# Antibody Fv variants against a ribosome hibernation promoting factor

The target was the ribosome hibernation promoting factor from Gammaproteobacteria: MQLALSGHHVDITDSLREYTTTKFNKIKRHFDKVIDVHVILSVEKLEQKAEATIQLNGTRIFAEDTQENMYAAIDTLVDKLDRQVVKHKEKTSSHR

The starting Fv, numbered sequentially along each chain, was: VH: DVQLQESGPSLVKPSQTLSLTCSVTGDSIADDMWSWIRKFPGNRLEYMGFVIIGDVTHYNPSLKSRISITRDTSKNQYYLDLNSVTTEDTATYYCANDNEKYWGQGTLVTVSA VL: DIVLTQSPATLSVTPGNSVSLSCRASQSISTNLHWYQQKSHESPRLLIKYATQLESGIPSRFSGSGSGTDFTLSINSVETEDFGMYFCQQTYSPTFTFGGGTKLEIK

Predicted starting complex, target first:
Amino acid sequence: MQLALSGHHVDITDSLREYTTTKFNKIKRHFDKVIDVHVILSVEKLEQKAEATIQLNGTRIFAEDTQENMYAAIDTLVDKLDRQVVKHKEKTSSHR
Amino acid sequence: DVQLQESGPSLVKPSQTLSLTCSVTGDSIADDMWSWIRKFPGNRLEYMGFVIIGDVTHYNPSLKSRISITRDTSKNQYYLDLNSVTTEDTATYYCANDNEKYWGQGTLVTVSA
Amino acid sequence: DIVLTQSPATLSVTPGNSVSLSCRASQSISTNLHWYQQKSHESPRLLIKYATQLESGIPSRFSGSGSGTDFTLSINSVETEDFGMYFCQQTYSPTFTFGGGTKLEIK
Repeated sequence: MQLALSGHHVDITDSLREYTTTKFNKIKRHFDKVIDVHVILSVEKLEQKAEATIQLNGTRIFAEDTQENMYAAIDTLVDKLDRQVVKHKEKTSSHR
Repeated sequence: DVQLQESGPSLVKPSQTLSLTCSVTGDSIADDMWSWIRKFPGNRLEYMGFVIIGDVTHYNPSLKSRISITRDTSKNQYYLDLNSVTTEDTATYYCANDNEKYWGQGTLVTVSA
Repeated sequence: DIVLTQSPATLSVTPGNSVSLSCRASQSISTNLHWYQQKSHESPRLLIKYATQLESGIPSRFSGSGSGTDFTLSINSVETEDFGMYFCQQTYSPTFTFGGGTKLEIK
């Protein structure tokens, strides 16, 4: 899994980068066929937004989450994506 | 299967440092989120802190001057050091994985003269 | 710190009846709340993650609901193995915090 992380109106500190990477490693543990992950963290006013696209074999999954806390936005974003990856895994395993 | 096992002394004297080890088997600790949590007599749980990639840590502010969480990826272990303990630090100490939300069995540490 | 208040502190129930346990947060925590069961001499066991998601291997008589500040763990038709402590935990913001617990005991 390769992860690209970028910020819009937010400095990507080492701590924020490592936290984001650590949380996304949950998805790698649940589905080892993840190819690429692109994560964007952005801040506007009180809104802390995390969004990501995951490239799987033959498909692309997207999610986003906005909170007043970036840690919560990242945590919830990862949960949303993990659920989609698990659904994709079950679909491809049972039909192919 | 991933398993977590706490180890260390069961009795520590006041003013000493409480040192615990969490041994992890079944997967590498290098890329995940690892924490220490304690349960006081009376069933109150307290999150003590975590360590992640790059040895980045977060500590509960109530403990920040006394707590250190470190790891040794070559031994697949991570550690708790709690300085200057008092009888109020008597608790069952757990190591835990925060991403998958599973815990070790816990180890009771009594602080007593 | 985000305070989680669990109620009731103790809940006595006859097996076969249904119960609801409450967890209230001092501020909105979205859906970043998890429920654990802890029986005597055991480590906590995850029941519900992210307010509503039943963990694999947990009986379907357990369910979770809520978002924001008010959360509920429901147990339909309580069984004797369900007695013990129940804790909620928020992972909305570090430092993560736990509720004070609800003891579920036989009536």

Every structure and binding outcome described here was predicted by computation, and none was measured in an experiment.

## CDR-L3 and CDR-H3

The first variant carried L:Y92K, and computed binding went down sharply. (H: and L: mark the antibody's heavy and light chains, and residues without a prefix belong to the target.) In the starting design, this CDR-L3 tyrosine lay against Q67, N69 and A72 and shared a backbone hydrogen bond with A72. With lysine, the complex could not be modelled reliably, so there were no new contacts to inspect. A thin, flexible, charged side chain was probably a poor substitute for a flat ring on this surface. The starting design remained the parent.

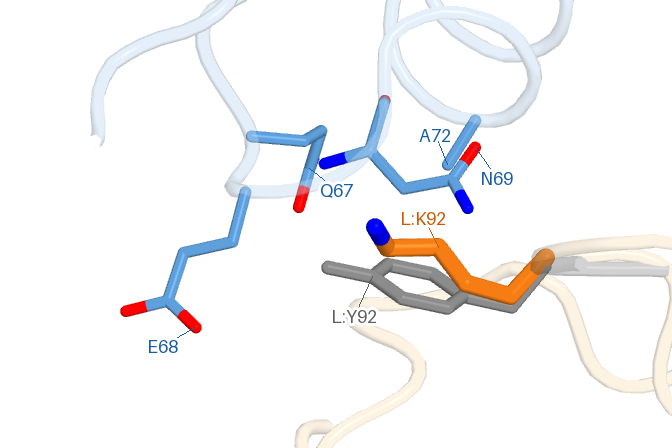
L:Y92K laid onto the parent's pose near Q67, E68, N69 and A72, with the old side chain in gray, the new one in orange and target residues in blue. The close-ups each come from a single predicted structure, whose polar contacts are dashed; a bond that most other predictions lack is treated as absent in the text.

In CDR-H3, H:N99F was expected to reduce affinity greatly. The asparagine had hydrogen bonded to K23 and to the backbone of T22 while resting against K26. The phenylalanine variant yielded no dependable pose and was dropped. An amide can both donate and accept hydrogen bonds, whereas a phenyl ring offers no comparable group and needs more room, so either lost bonding or crowding could have been responsible.

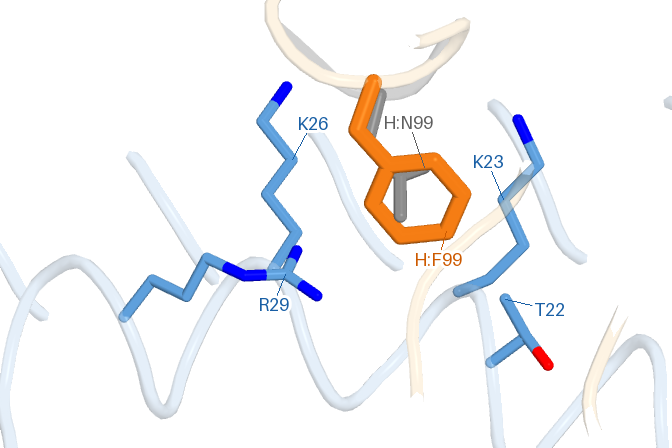
H:N99F shown with target residues T22, K23, K26 and R29.

## CDR-H2 and CDR-H1 along the target's first helix

With H:I53F, computed binding fell steeply. The CDR-H2 isoleucine had sat against T21 and T22, and the model found no convincing placement for the antibody once phenylalanine replaced it. Both residues are hydrophobic, which suggested a problem of size or shape, such as a rigid ring failing to fit against the helix. The parent was unchanged.

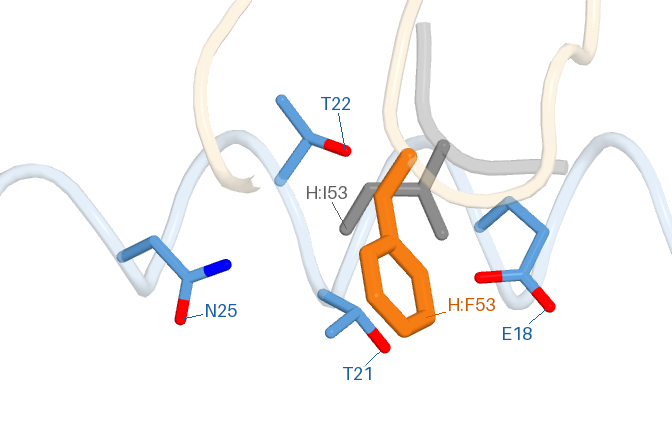
H:I53F shown with target residues E18, T21, T22 and N25.

H:I53L, at the same position, was expected to enhance affinity. Leucine kept the contacts with T21 and T22 and also reached E18. Elsewhere, H:D31 gained a salt bridge with R29, and H:N99 gained a backbone hydrogen bond to K26. Leucine has the same volume as isoleucine but branches one carbon farther from the backbone, which may have let it follow the helix surface more closely without the bulk of a ring. This variant became the parent.

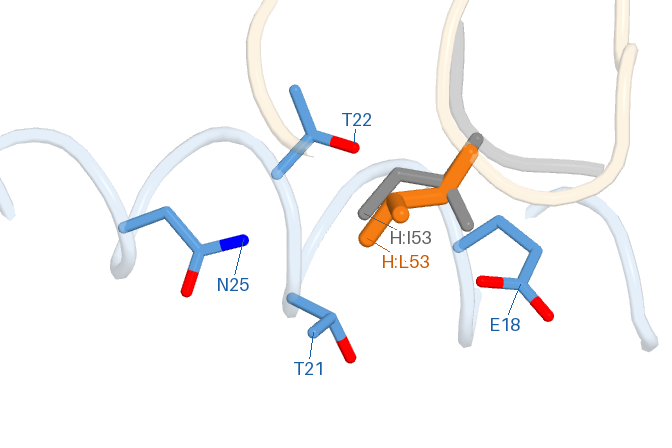
H:I53L shown with target residues E18, T21, T22 and N25.

Computed binding went down by a wide margin for H:D32S in CDR-H1. The aspartate had leaned on R29 and formed a salt bridge with it, while the short, neutral serine only grazed R29 and T22. The losses spread as well: H:L53 came away from T22, and H:N99 gave up its hydrogen bonds to K23 and K26. The charge pair therefore seemed to help hold neighbouring loops against the helix, and the aspartate was retained.

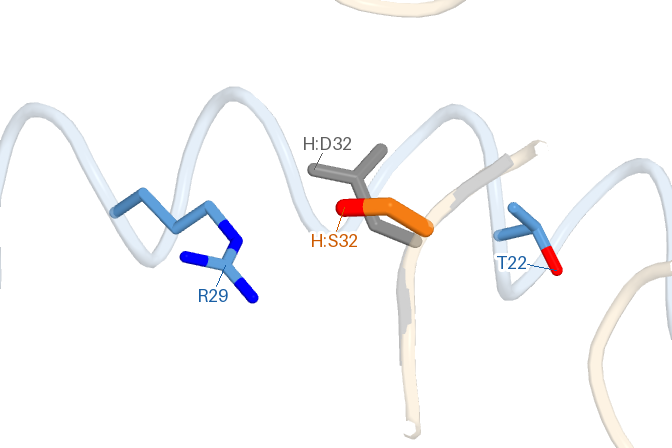
H:D32S shown with target residues T22 and R29.

## The light chain around D79 and A72

L:Q53R left computed binding essentially unchanged. This CDR-L2 glutamine had hydrogen bonded to D79 and touched R83. Arginine formed salt bridges with D79 and D82 and still touched R83, but that placed its positive charge beside another. Attraction and repulsion may have roughly cancelled, a reminder to consider every charge near a new side chain. The substitution was not carried forward.

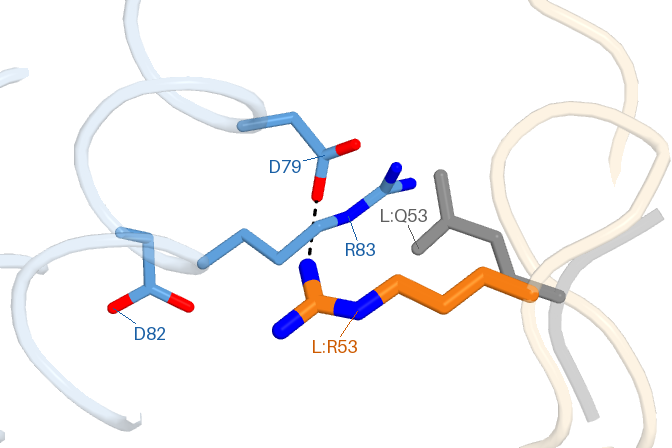
L:Q53R shown with target residues D79, D82 and R83.

Also in CDR-L2, L:Y50K was expected to reduce affinity severely. The tyrosine had covered D75 and D79 and hydrogen bonded to D75. Lysine made salt bridges with both aspartates and stayed against D79, but no longer fitted snugly against D75. In the heavy chain, H:L53 lost contact with T22, and H:N99 lost hydrogen bonds to T22 and K26. Charges pay a price for leaving water, and the ring may also have helped set the angle of the whole Fv. The parent kept its tyrosine.

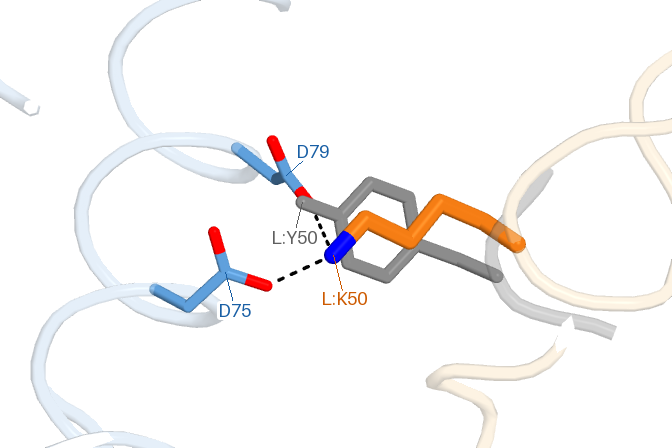
L:Y50K shown with target residues D75 and D79.

Back in CDR-L3, L:Y92E sent computed binding far down. The tyrosine's contacts with Q67, N69 and A72 gave way to a complex too uncertain to interpret, and the variant was set aside. Repulsion from nearby E68 was conceivable, but it could not explain the similar result with lysine. Since opposite charges had both fared badly, the simpler inference was that the site favored a broad, uncharged ring.

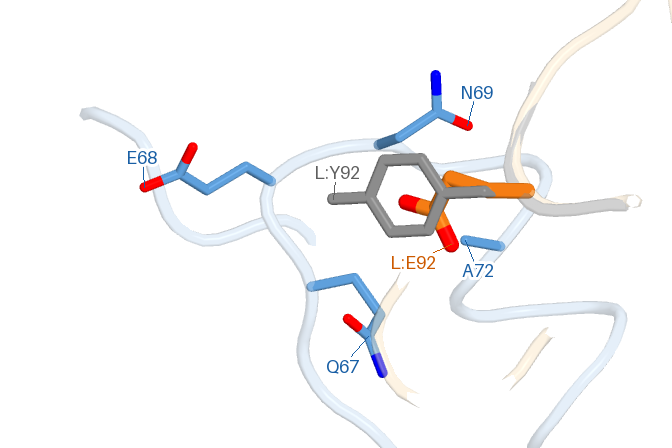
L:Y92E laid onto the parent's pose near Q67, E68, N69 and A72.

## The heavy chain from E18 to R29

A large drop in computed binding followed H:I52T. This CDR-H2 isoleucine had nestled among E18, Y19 and T22, and the threonine variant gave no trustworthy pose. Threonine shares isoleucine's branching near the backbone, but it is smaller and carries a hydroxyl. It probably left a gap and put a polar group where nonpolar surface was needed. Isoleucine stayed in the parent.

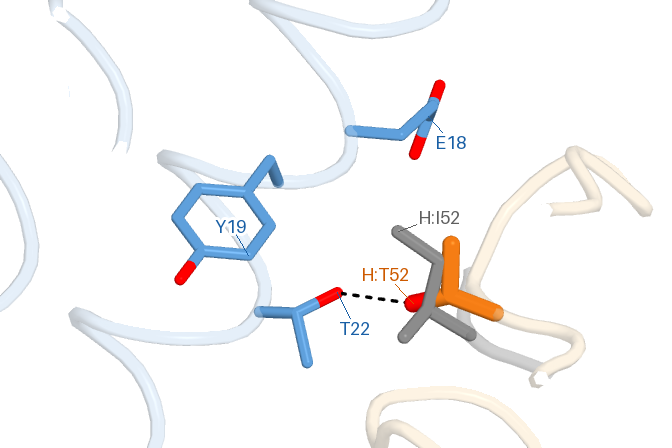
H:I52T shown with target residues E18, Y19 and T22.

H:D31N was expected to make no real difference to affinity. In the parent, this CDR-H1 aspartate touched N25, made backbone hydrogen bonds to N25 and R29, and formed a salt bridge with R29. Asparagine kept only the backbone hydrogen bond to N25. The charge here thus appeared dispensable, perhaps because H:D27 and H:D32 already paired with R29. With nothing gained, the parent was kept.

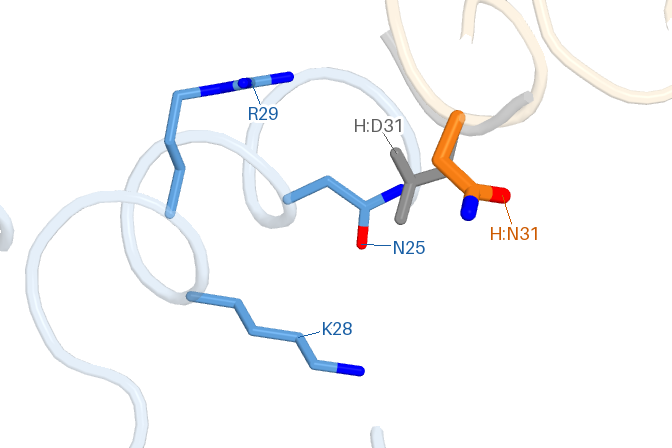
H:D31N shown with target residues N25, K28 and R29.

Computed binding went up with H:G54Q in CDR-H2. Glycine, having no side chain, had scarcely reached E18, whereas glutamine lay against it. A long, neutral, polar side chain can plausibly cover a glutamate without repelling it or surrounding it with purely oily surface. The salt bridge between H:D31 and R29 disappeared, in keeping with the earlier sign that it mattered little. This variant, carrying H:I53L and H:G54Q, became the parent.

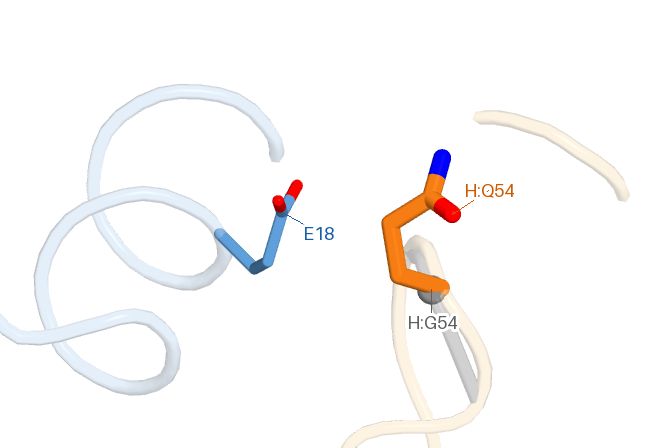
H:G54Q shown with target residue E18.

## CDR-L2 and the heavy chain around Y19 and T22

L:Y50R was expected to reduce affinity. In place of the tyrosine's hydrogen bond to D75 and its close fit over D75 and D79, arginine formed salt bridges with both, lay against T76 and D79, and hydrogen bonded to T76. Meanwhile, L:S30 lost its hydrogen bond to Q67 and L:N32 lost its bond to D75. The drop was milder than with lysine, although the parents differed, and arginine's flat tip may have imitated the ring in part. Both basic residues disturbed contacts elsewhere, and tyrosine was again retained.

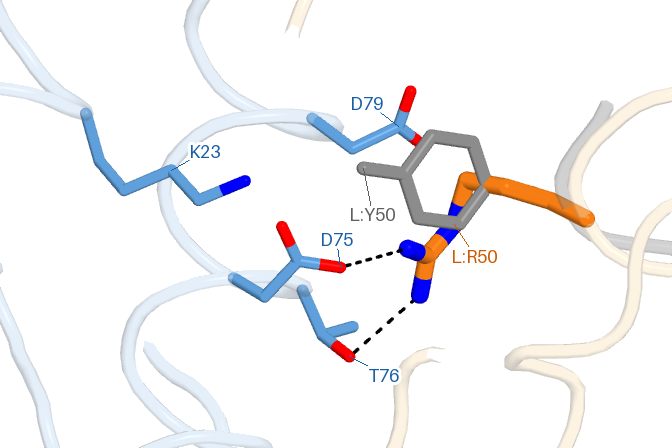
L:Y50R shown with target residues K23, D75, T76 and D79.

Computed binding held roughly steady with H:F50W. This CDR-H2 phenylalanine had rested on Y19, and tryptophan did the same without finding another partner. The position apparently had room for a larger aromatic ring but offered nothing in return, so the parent stayed as it was.

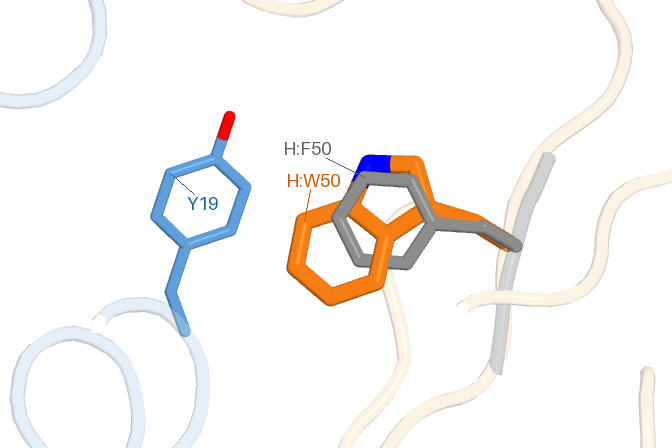
H:F50W shown with target residue Y19.

H:L53A brought computed binding down. Leucine had spanned E18, T21 and T22, while alanine merely brushed E18 and T22. Together with the earlier variants, this suggested a narrow preference: alanine was too short, phenylalanine probably too bulky, and leucine better shaped than isoleucine. Leucine was kept.

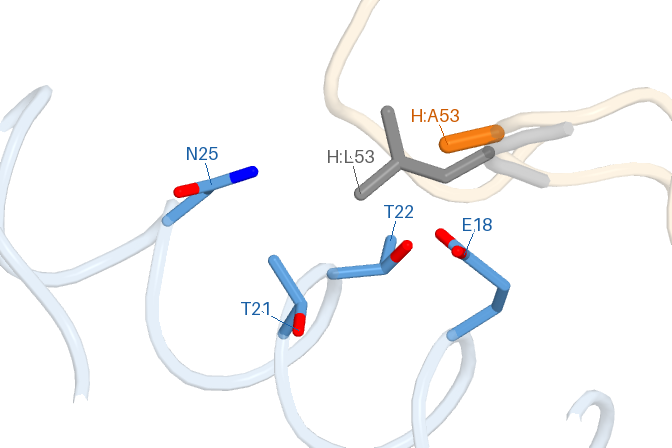
H:L53A shown with target residues E18, T21, T22 and N25.

In CDR-H1, H:M33F was expected to enhance affinity. Methionine had contacted only Y19, whereas phenylalanine pressed against Y19, T22 and K23. H:L53 also gained a backbone hydrogen bond to T22, although H:N99 lost its hydrogen bond to K23. The ring probably filled the space between successive helical turns better, meeting the tyrosine ring and the nonpolar parts of the threonine and lysine. The substitution was carried forward.

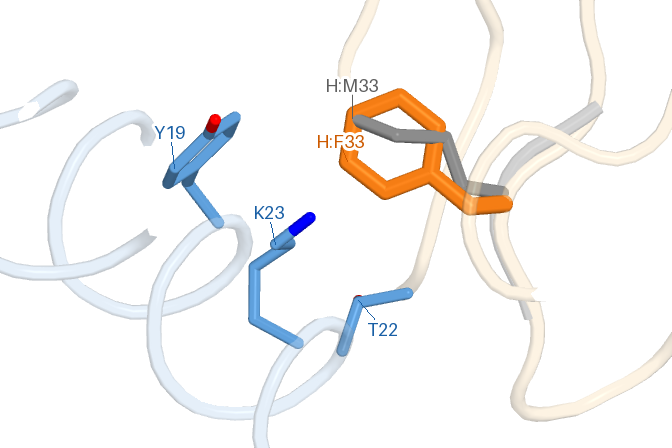
H:M33F shown with target residues Y19, T22 and K23.

## The whole interface

The best design overall combined H:M33F, H:I53L and H:G54Q with the original light chain. Its computed binding was far above that of the starting design, and its interface was modelled with confidence.

Its sequence was: VH: DVQLQESGPSLVKPSQTLSLTCSVTGDSIADDFWSWIRKFPGNRLEYMGFVILQDVTHYNPSLKSRISITRDTSKNQYYLDLNSVTTEDTATYYCANDNEKYWGQGTLVTVSA VL: DIVLTQSPATLSVTPGNSVSLSCRASQSISTNLHWYQQKSHESPRLLIKYATQLESGIPSRFSGSGSGTDFTLSINSVETEDFGMYFCQQTYSPTFTFGGGTKLEIK

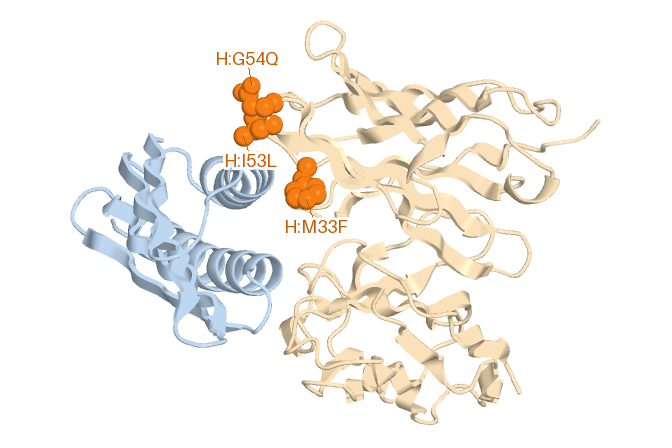
The final complex, with the target in pale blue, the antibody in pale orange and the side chains that differ from the start as orange spheres.

The predictions favored close, uncharged coverage of the helix face from E18 to K23, where every retained substitution made contact. That meant phenylalanine at H:33, isoleucine at H:52, leucine at H:53 and glutamine at H:54, with either phenylalanine or tryptophan at H:50 against Y19. Farther along the helix, they favored the small amide of H:N99 beside T22 and K26, and an aspartate at H:32 paired with R29. The charge at H:31 appeared optional.

On the light chain, the predictions favored tyrosine at L:50 over D75 and D79, and tyrosine at L:92 against Q67, N69 and A72, while L:53 accepted glutamine or arginine. They argued against trading either tyrosine for a charged residue, even where new salt bridges formed, against shrinking H:32, H:52 or H:53, and against placing phenylalanine at H:53 or H:99.